The target is an addiction module toxin of the HicA family.

Target sequence: MTRQQEILKKLRKAARSAGYTFEFSRSGGNHDIYDLDGVMIVVPRHRDINELTAVSIYKAAETKLGEKWWK

Starting nanobody, numbered sequentially along the chain: QVQLQESGGGLVQAGGSLRLSCAASGGTDVILAMGWFRQAPGKEREFVAASVLFDGSTYYADSVRGRFTISRDNAKNTVYLEMNSLKPEDTAVYYCAAANAMPRNKFLESFVDFWGQGTQVTVSS

The predicted pose of the binder on its target:
């Protein structure tokens, strides 16, 4: 399990390092939508997120942050 | 892994209507958008319509705007494409598509993470 806060912190740090914006966009049900410099991604609104879901979130960001950027 | 199951294709006369369905199963928590692409023989696959799952935003190709309506049933993790005023030019295999991310206001093929098997729609003159 990975905390949602850790996922968001990792995304925010990598976006800053790449010179991209990373901003909360809106909520929907049990999900939040973030805007990664023009690309929308979804992050479940749970304290703890399973590892497969966490990887899926990281992969959604690959078009901006690069292949396997979270490794 | 996410699986997409299309249904509702078939043969219809020009001016007629069809309704396509696509049900998503298997780990759908991170799917941002679902929609439809189509491919006619000898042509590139092209975007038709998409729905963002959380805010109800919809997007349409110019060629179908006003004739097609995309909608969804969140309880069933299903999207629908109501196709009205069908033309022979709409004849194609229609593919359900799902993406975990997308550019603002565009459902690009390069962002699609999961594809259905496709369902044939044939519109006779």

Nothing here was measured: every structure and every effect on binding is a computed prediction.

I31V+F111E, when placed in the template (the best design so far), is predicted to shift binding very unfavorably. No reliable pose emerges. The binder's Ile31, in CDR1, only grazes the target's Val42, whereas Phe111, in CDR3, rests against the target's Val39 and Thr63. A charge on that largely nonpolar patch is the likelier problem.

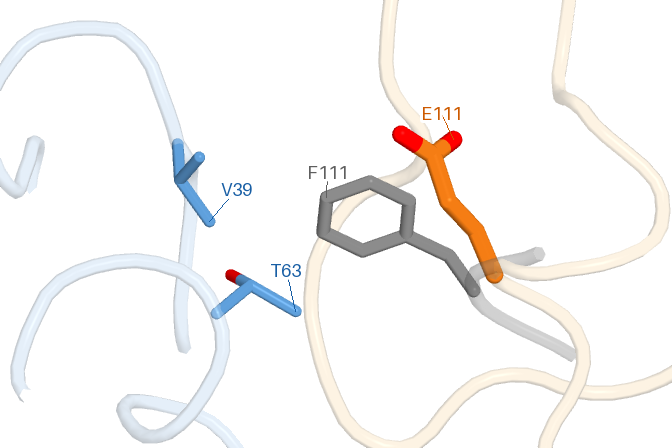
F111E laid onto the template's pose near target Val39 and Thr63, with the old side chain gray, the new one orange and target residues blue. The close-ups each come from a single predicted structure, whose polar contacts are dashed; the discussion ignores those that don't recur across predictions.

For the L32W+P103T mutant, predicted binding strength shrinks sharply, and the complex becomes uncertain. The binder's Leu32 lies on the target's strand residues Ile33 and Met40, where tryptophan may be too bulky. Its Pro103 makes little contact, but threonine could loosen the CDR3 loop.

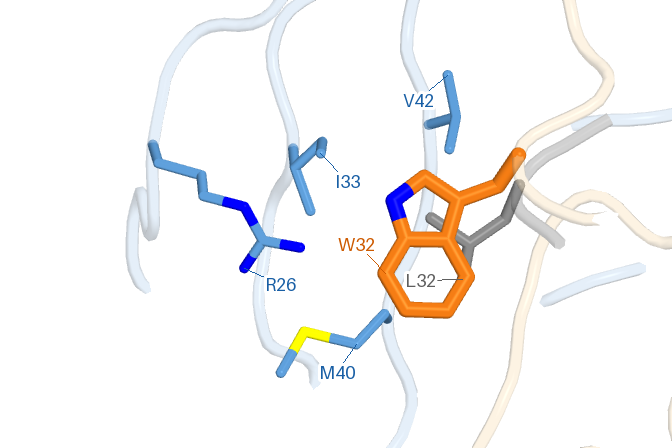
L32W with target Arg26, Ile33, Met40 and Val42.

Under N100D+R104W, modelled affinity goes far down, with no dependable pose. The binder's Asn100 only brushes the target, but its Arg104 forms a salt bridge with the target's Asp35 and a backbone hydrogen bond with Gly38. Tryptophan cannot replace that charge pairing, though the new aspartate may also hurt.

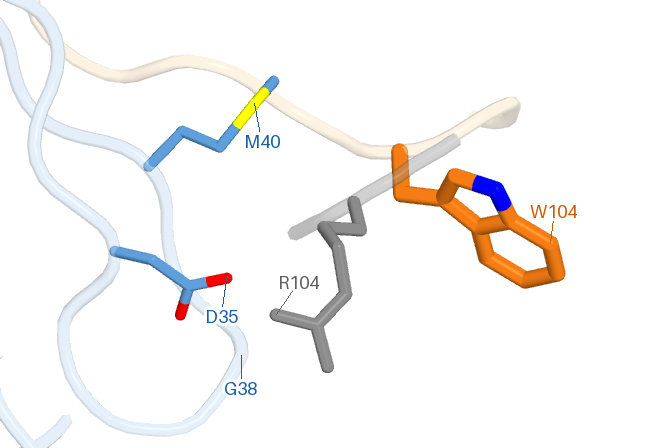
R104W laid onto the template's pose near target Asp35, Gly38 and Met40.

Scoring D55Y+A101M suggests much poorer binding. The mutant cannot be placed with confidence. Tyrosine removes the charge with which the binder's Asp55, in CDR2, pairs with the target's Arg26. Methionine may also crowd the spot where the binder's small Ala101 meets the target's helix at Ala60.

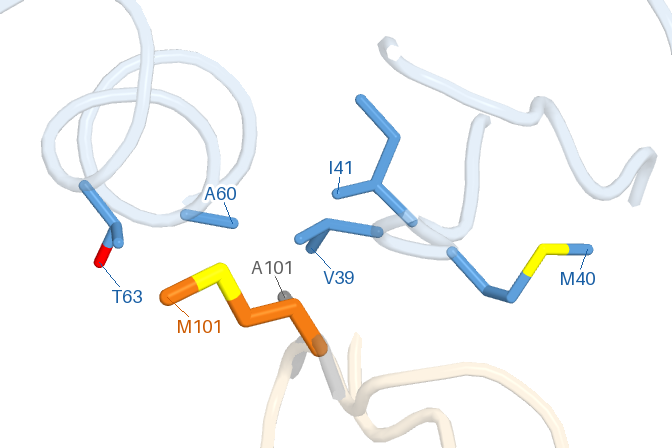
A101M with target Val39, Met40, Ile41, Ala60 and Thr63.

The expected effect of D29G+M102Y on affinity is strongly detrimental, and the pose is unresolved. In the template, the binder's Asp29 makes a backbone hydrogen bond to the target's His31, and Met102 pairs backbone to backbone with the target's Met40. Added flexibility from glycine or bulk from tyrosine could disturb these bonds.

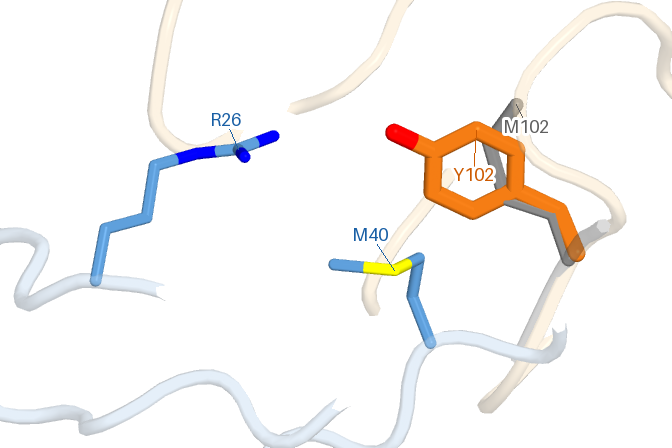
M102Y with target Arg26 and Met40.

F54L+A101V is predicted to weaken binding greatly, leaving no trustworthy complex. The binder's Phe54 covers the target's Gly28, His31 and Val42, a surface that leucine may fill less well than a flat ring. Valine meanwhile adds a branch at binder position 101, where room may be scarce.

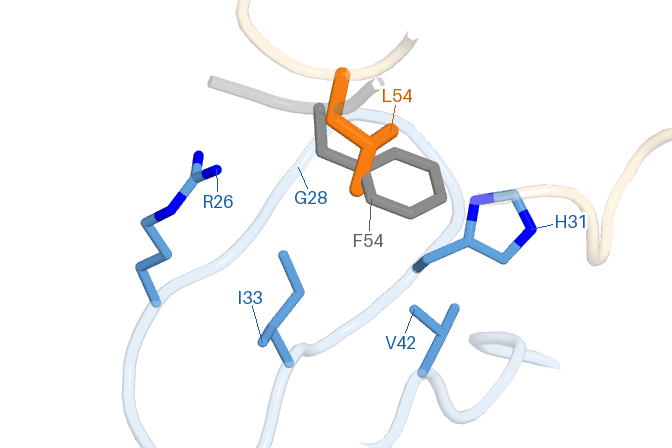
F54L with target Arg26, Gly28, His31, Ile33 and Val42.

Placed in the template, N100E+A101W shifts modelled binding steeply for the worse. Again no pose is convincing. The binder's Ala101 has now been enlarged three ways with the same result, which suggests a tight fit against the target's Ala60, although a second swap accompanies each attempt.

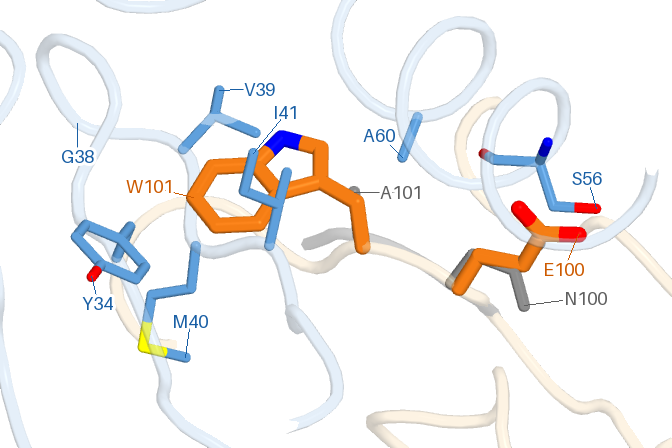
N100E+A101W laid onto the template's pose near target Val39, Met40, Ile41, Ser56 and Ala60.

For the F54W+D55E mutant, predicted binding strength grows. The binder's Trp54 covers the same target residues as phenylalanine, with a broader ring. Glu55 keeps the salt bridge to the target's Arg26 and also reaches Ile33, while the binder's Asp29 gains contacts with the target's His31 and Pro44. Extending the side chains while preserving their chemistry seems to suit this site, and both swaps enter the template.

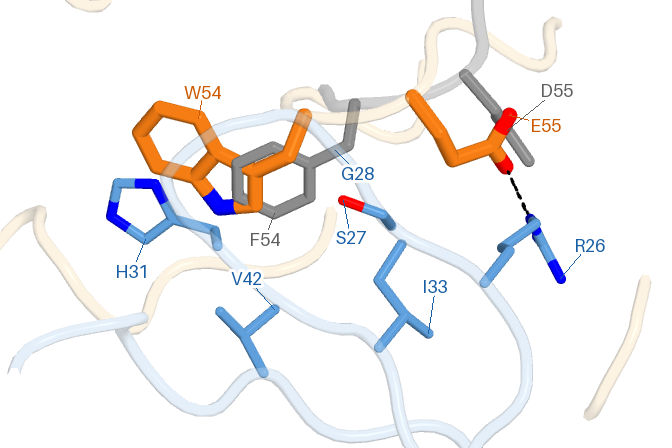
F54W+D55E with target Arg26, Gly28, His31, Ile33 and Val42.

Under D29E+V30F, expected affinity goes down steeply. The binder's Glu29 gives up the target's His31 and hydrogen-bonds to His46 instead. Its Val30 had nestled against the target's Pro44, Ser56 and Ile57, but Phe30 retains only Ser56, suggesting that the ring does not fit the same niche.

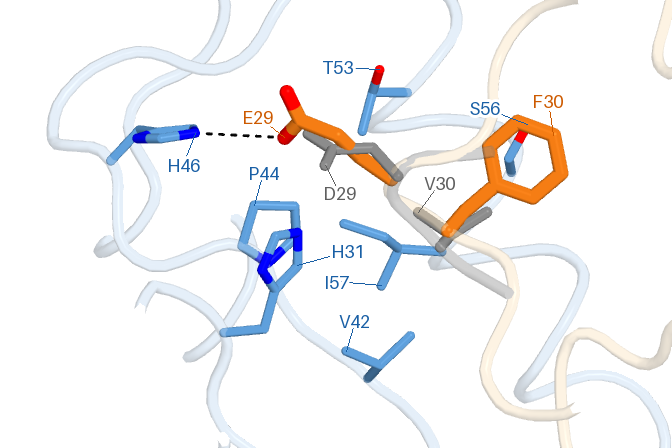
D29E+V30F with target His31, Pro44, His46, Ser56 and Ile57.

Scoring L32N+M102L suggests far poorer binding, with no credible pose. The binder's Leu32 sits on the target's Ile33, Met40 and Val42, a hydrophobic surface ill suited to asparagine's polar amide. Leucine at binder position 102 could in principle keep the backbone bond to the target's Met40.

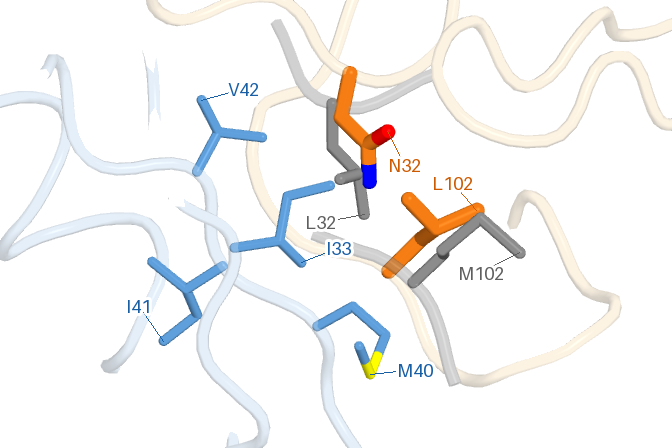
L32N+M102L with target Ile33, Met40, Ile41 and Val42.

The predicted effect of D29G+R104Y on affinity is severely detrimental. The binder keeps its backbone bonds to the target's His31 and Gly38, so the visible losses belong to the side chains. Gly29 lacks aspartate's other contacts with the target's His31 and Pro44, and Tyr104 cannot form the salt bridge to its Asp35.

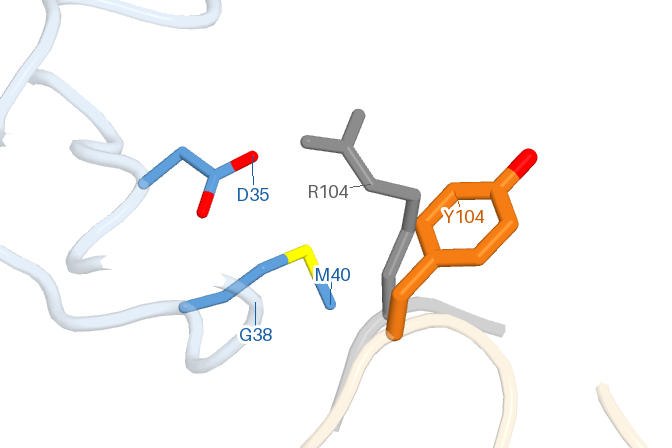
R104Y with target Asp35, Gly38 and Met40.

S57R+M102L weakens modelled binding. The binder's Ser57 only skims the target's Arg26, and arginine there brings two positive charges together, a plausible penalty. The binder's Leu102 keeps the backbone bond to the target's Met40. That the pose survives M102L here points to L32N as the larger problem in the earlier pairing.

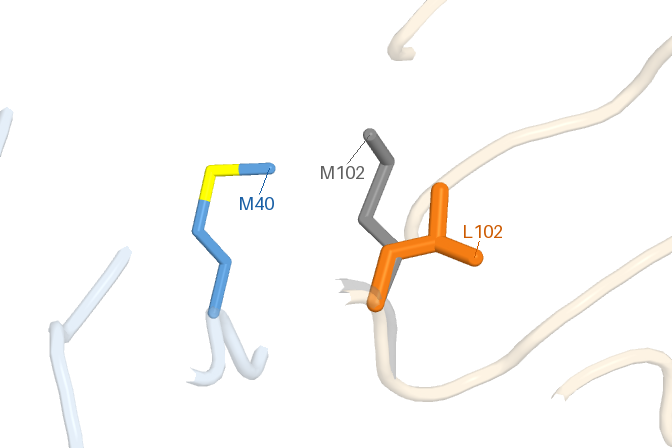
M102L with target Met40.

D29L+P103N, once in the template, is predicted to shift binding heavily in the unfavorable direction. The binder's Leu29 loses the hydrogen bonds to the target's His31, and Trp54 slips off the target's Val42. Asn103 makes as little contact as proline did, so any harm it does may come through loop shape.

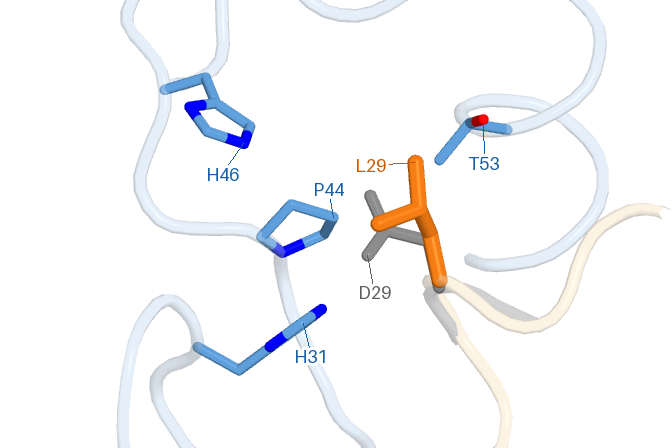
D29L with target His31, Pro44, His46 and Thr53.

For the A101Y+R104N mutant, computed binding strength shrinks drastically, and no pose is well supported. Two earlier suspects recur: a large side chain facing the target's Ala60, and loss of the binder's positive charge opposite the target's Asp35. Either could be responsible.

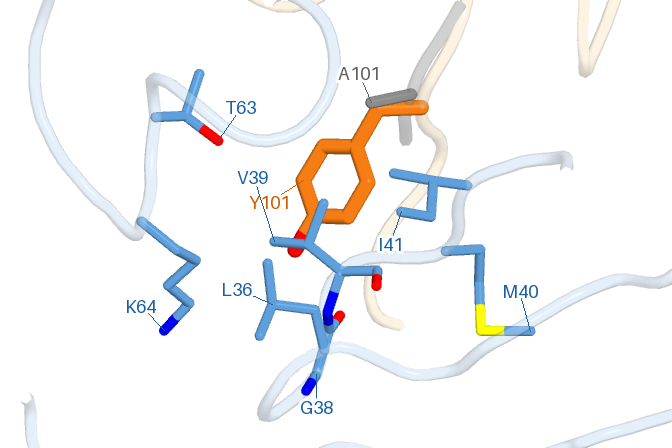
A101Y laid onto the template's pose near target Val39, Met40, Ile41 and Thr63.

Under I31V+F111Y, predicted affinity holds roughly steady, and the template stays as it is. The binder's Tyr111 rests on the target's Val39 and Thr63 just as phenylalanine does, and Val31 remains peripheral. Since I31V is tolerated here, glutamate at binder position 111 probably caused the first mutant's large drop.

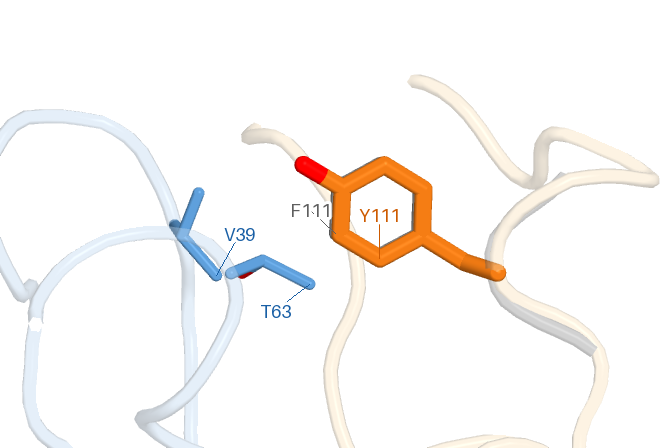
F111Y with target Val39 and Thr63.

Scoring V30D+S57Q suggests substantially poorer binding. The binder's Asp30 hydrogen-bonds to the target's Ser56 but abandons valine's packing against Pro44 and Ile57, and Trp54 loses the target's Val42. With the binder's Gln57 still at the margin, the likelier cause is a charge in a nonpolar niche.

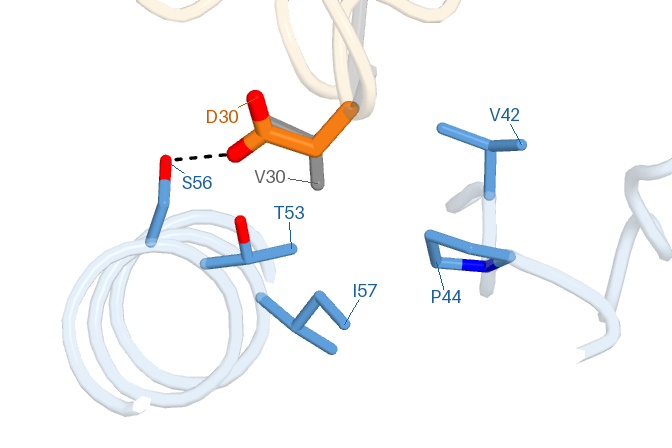
V30D with target Val42, Pro44, Thr53, Ser56 and Ile57.

The expected effect of D29T+N100R on affinity is beneficial, and both swaps are carried forward. The binder's Arg100 lies along the target's Lys59 and Ala60, where its long side chain may pack well enough to offset the nearby positive charge. Thr29 lets go of the target's His31, so those hydrogen bonds appear dispensable. The binder's Val30 trades packing on the target's Ser56 and Ile57 for contact with Val42 and a backbone bond to Ser56. Neither swap can be credited alone.

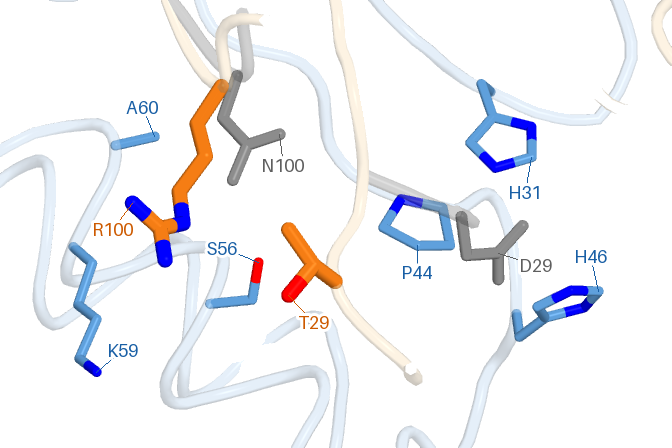
D29T+N100R with target His31, Pro44, Ser56, Lys59 and Ala60.

T28Y+I31L is predicted to strengthen binding, and the pair joins the template. The binder's Thr28 hardly reaches the target, whereas Tyr28 spreads over the target's Asn50, Leu52 and Thr53 and makes a backbone hydrogen bond to Thr53. The binder's Leu31 still only grazes the target's Val42, so the new aromatic contact is the more plausible source of the gain.

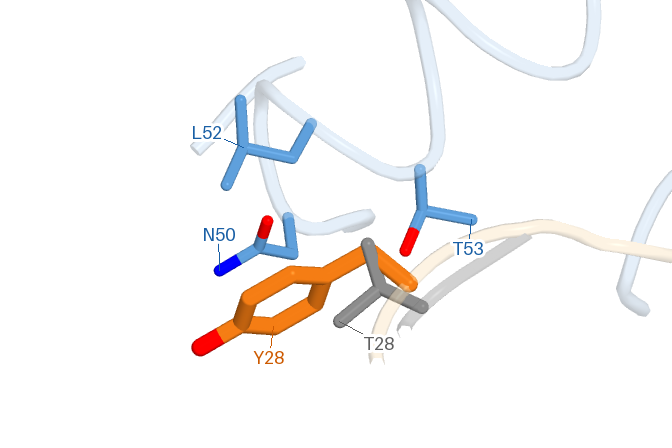
T28Y with target Asn50, Leu52 and Thr53.

Y28F+V30T, when placed in the template, shifts modelled binding unfavorably. The binder's Phe28 holds no stable contact, and Thr30 moves from the target's Val42 and Pro44 to Thr53 and Ser56. The binder's Thr29 picks up a backbone bond to the target's His31. CDR1 seems to rearrange, but the contacts do not reveal which swap drives it.

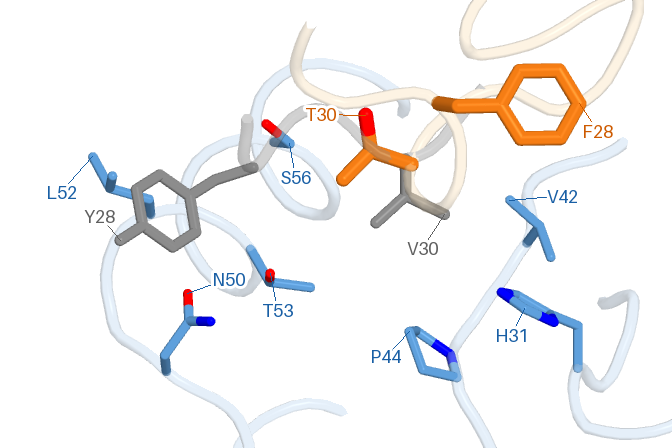
Y28F+V30T with target Val42, Pro44, Asn50, Leu52, Thr53 and Ser56.

The best design overall carries T28Y+D29T+I31L+F54W+D55E+N100R. It has a confidently modelled interface and is predicted to bind far better than the starting nanobody.

Final sequence: QVQLQESGGGLVQAGGSLRLSCAASGGYTVLLAMGWFRQAPGKEREFVAASVLWEGSTYYADSVRGRFTISRDNAKNTVYLEMNSLKPEDTAVYYCAAARAMPRNKFLESFVDFWGQGTQVTVSS

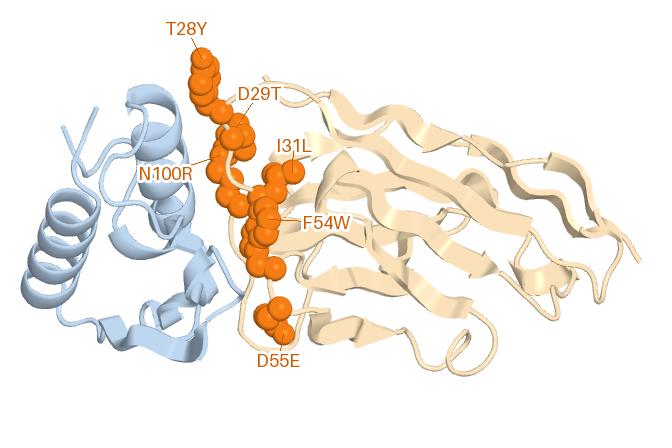
The whole final complex, with the target pale blue, the binder pale orange and side chains that differ from the start as orange spheres.

Against this target, the predictions favor aromatic rings at three binder positions: Tyr28 on the target's Asn50, Leu52 and Thr53, Trp54 over its Gly28, His31 and Val42, and Phe111 or Tyr111 on its Val39 and Thr63. They favor modest nonpolar side chains elsewhere, with the binder's Val30 against the target's Val42 and Pro44, Leu32 on its Ile33, Met40 and Val42, and Ala101 facing its Ala60.

The binder's Glu55 and Arg104 supply the opposite charges for the target's Arg26 and Asp35, while the backbones of Met102 and Arg104 bond to the target's Met40 and Gly38. At binder position 100, arginine along the target's helix is favored, in company with Thr29, and both mutants with an acid there fare badly.

Because every mutant carries two swaps, the cautions are inferences. The predictions argue against bulk at binder positions 30, 32 and 101, polar or charged replacements at 30 and 32, an acid at 111, a positive charge beside the target's Arg26, and giving up either salt bridge.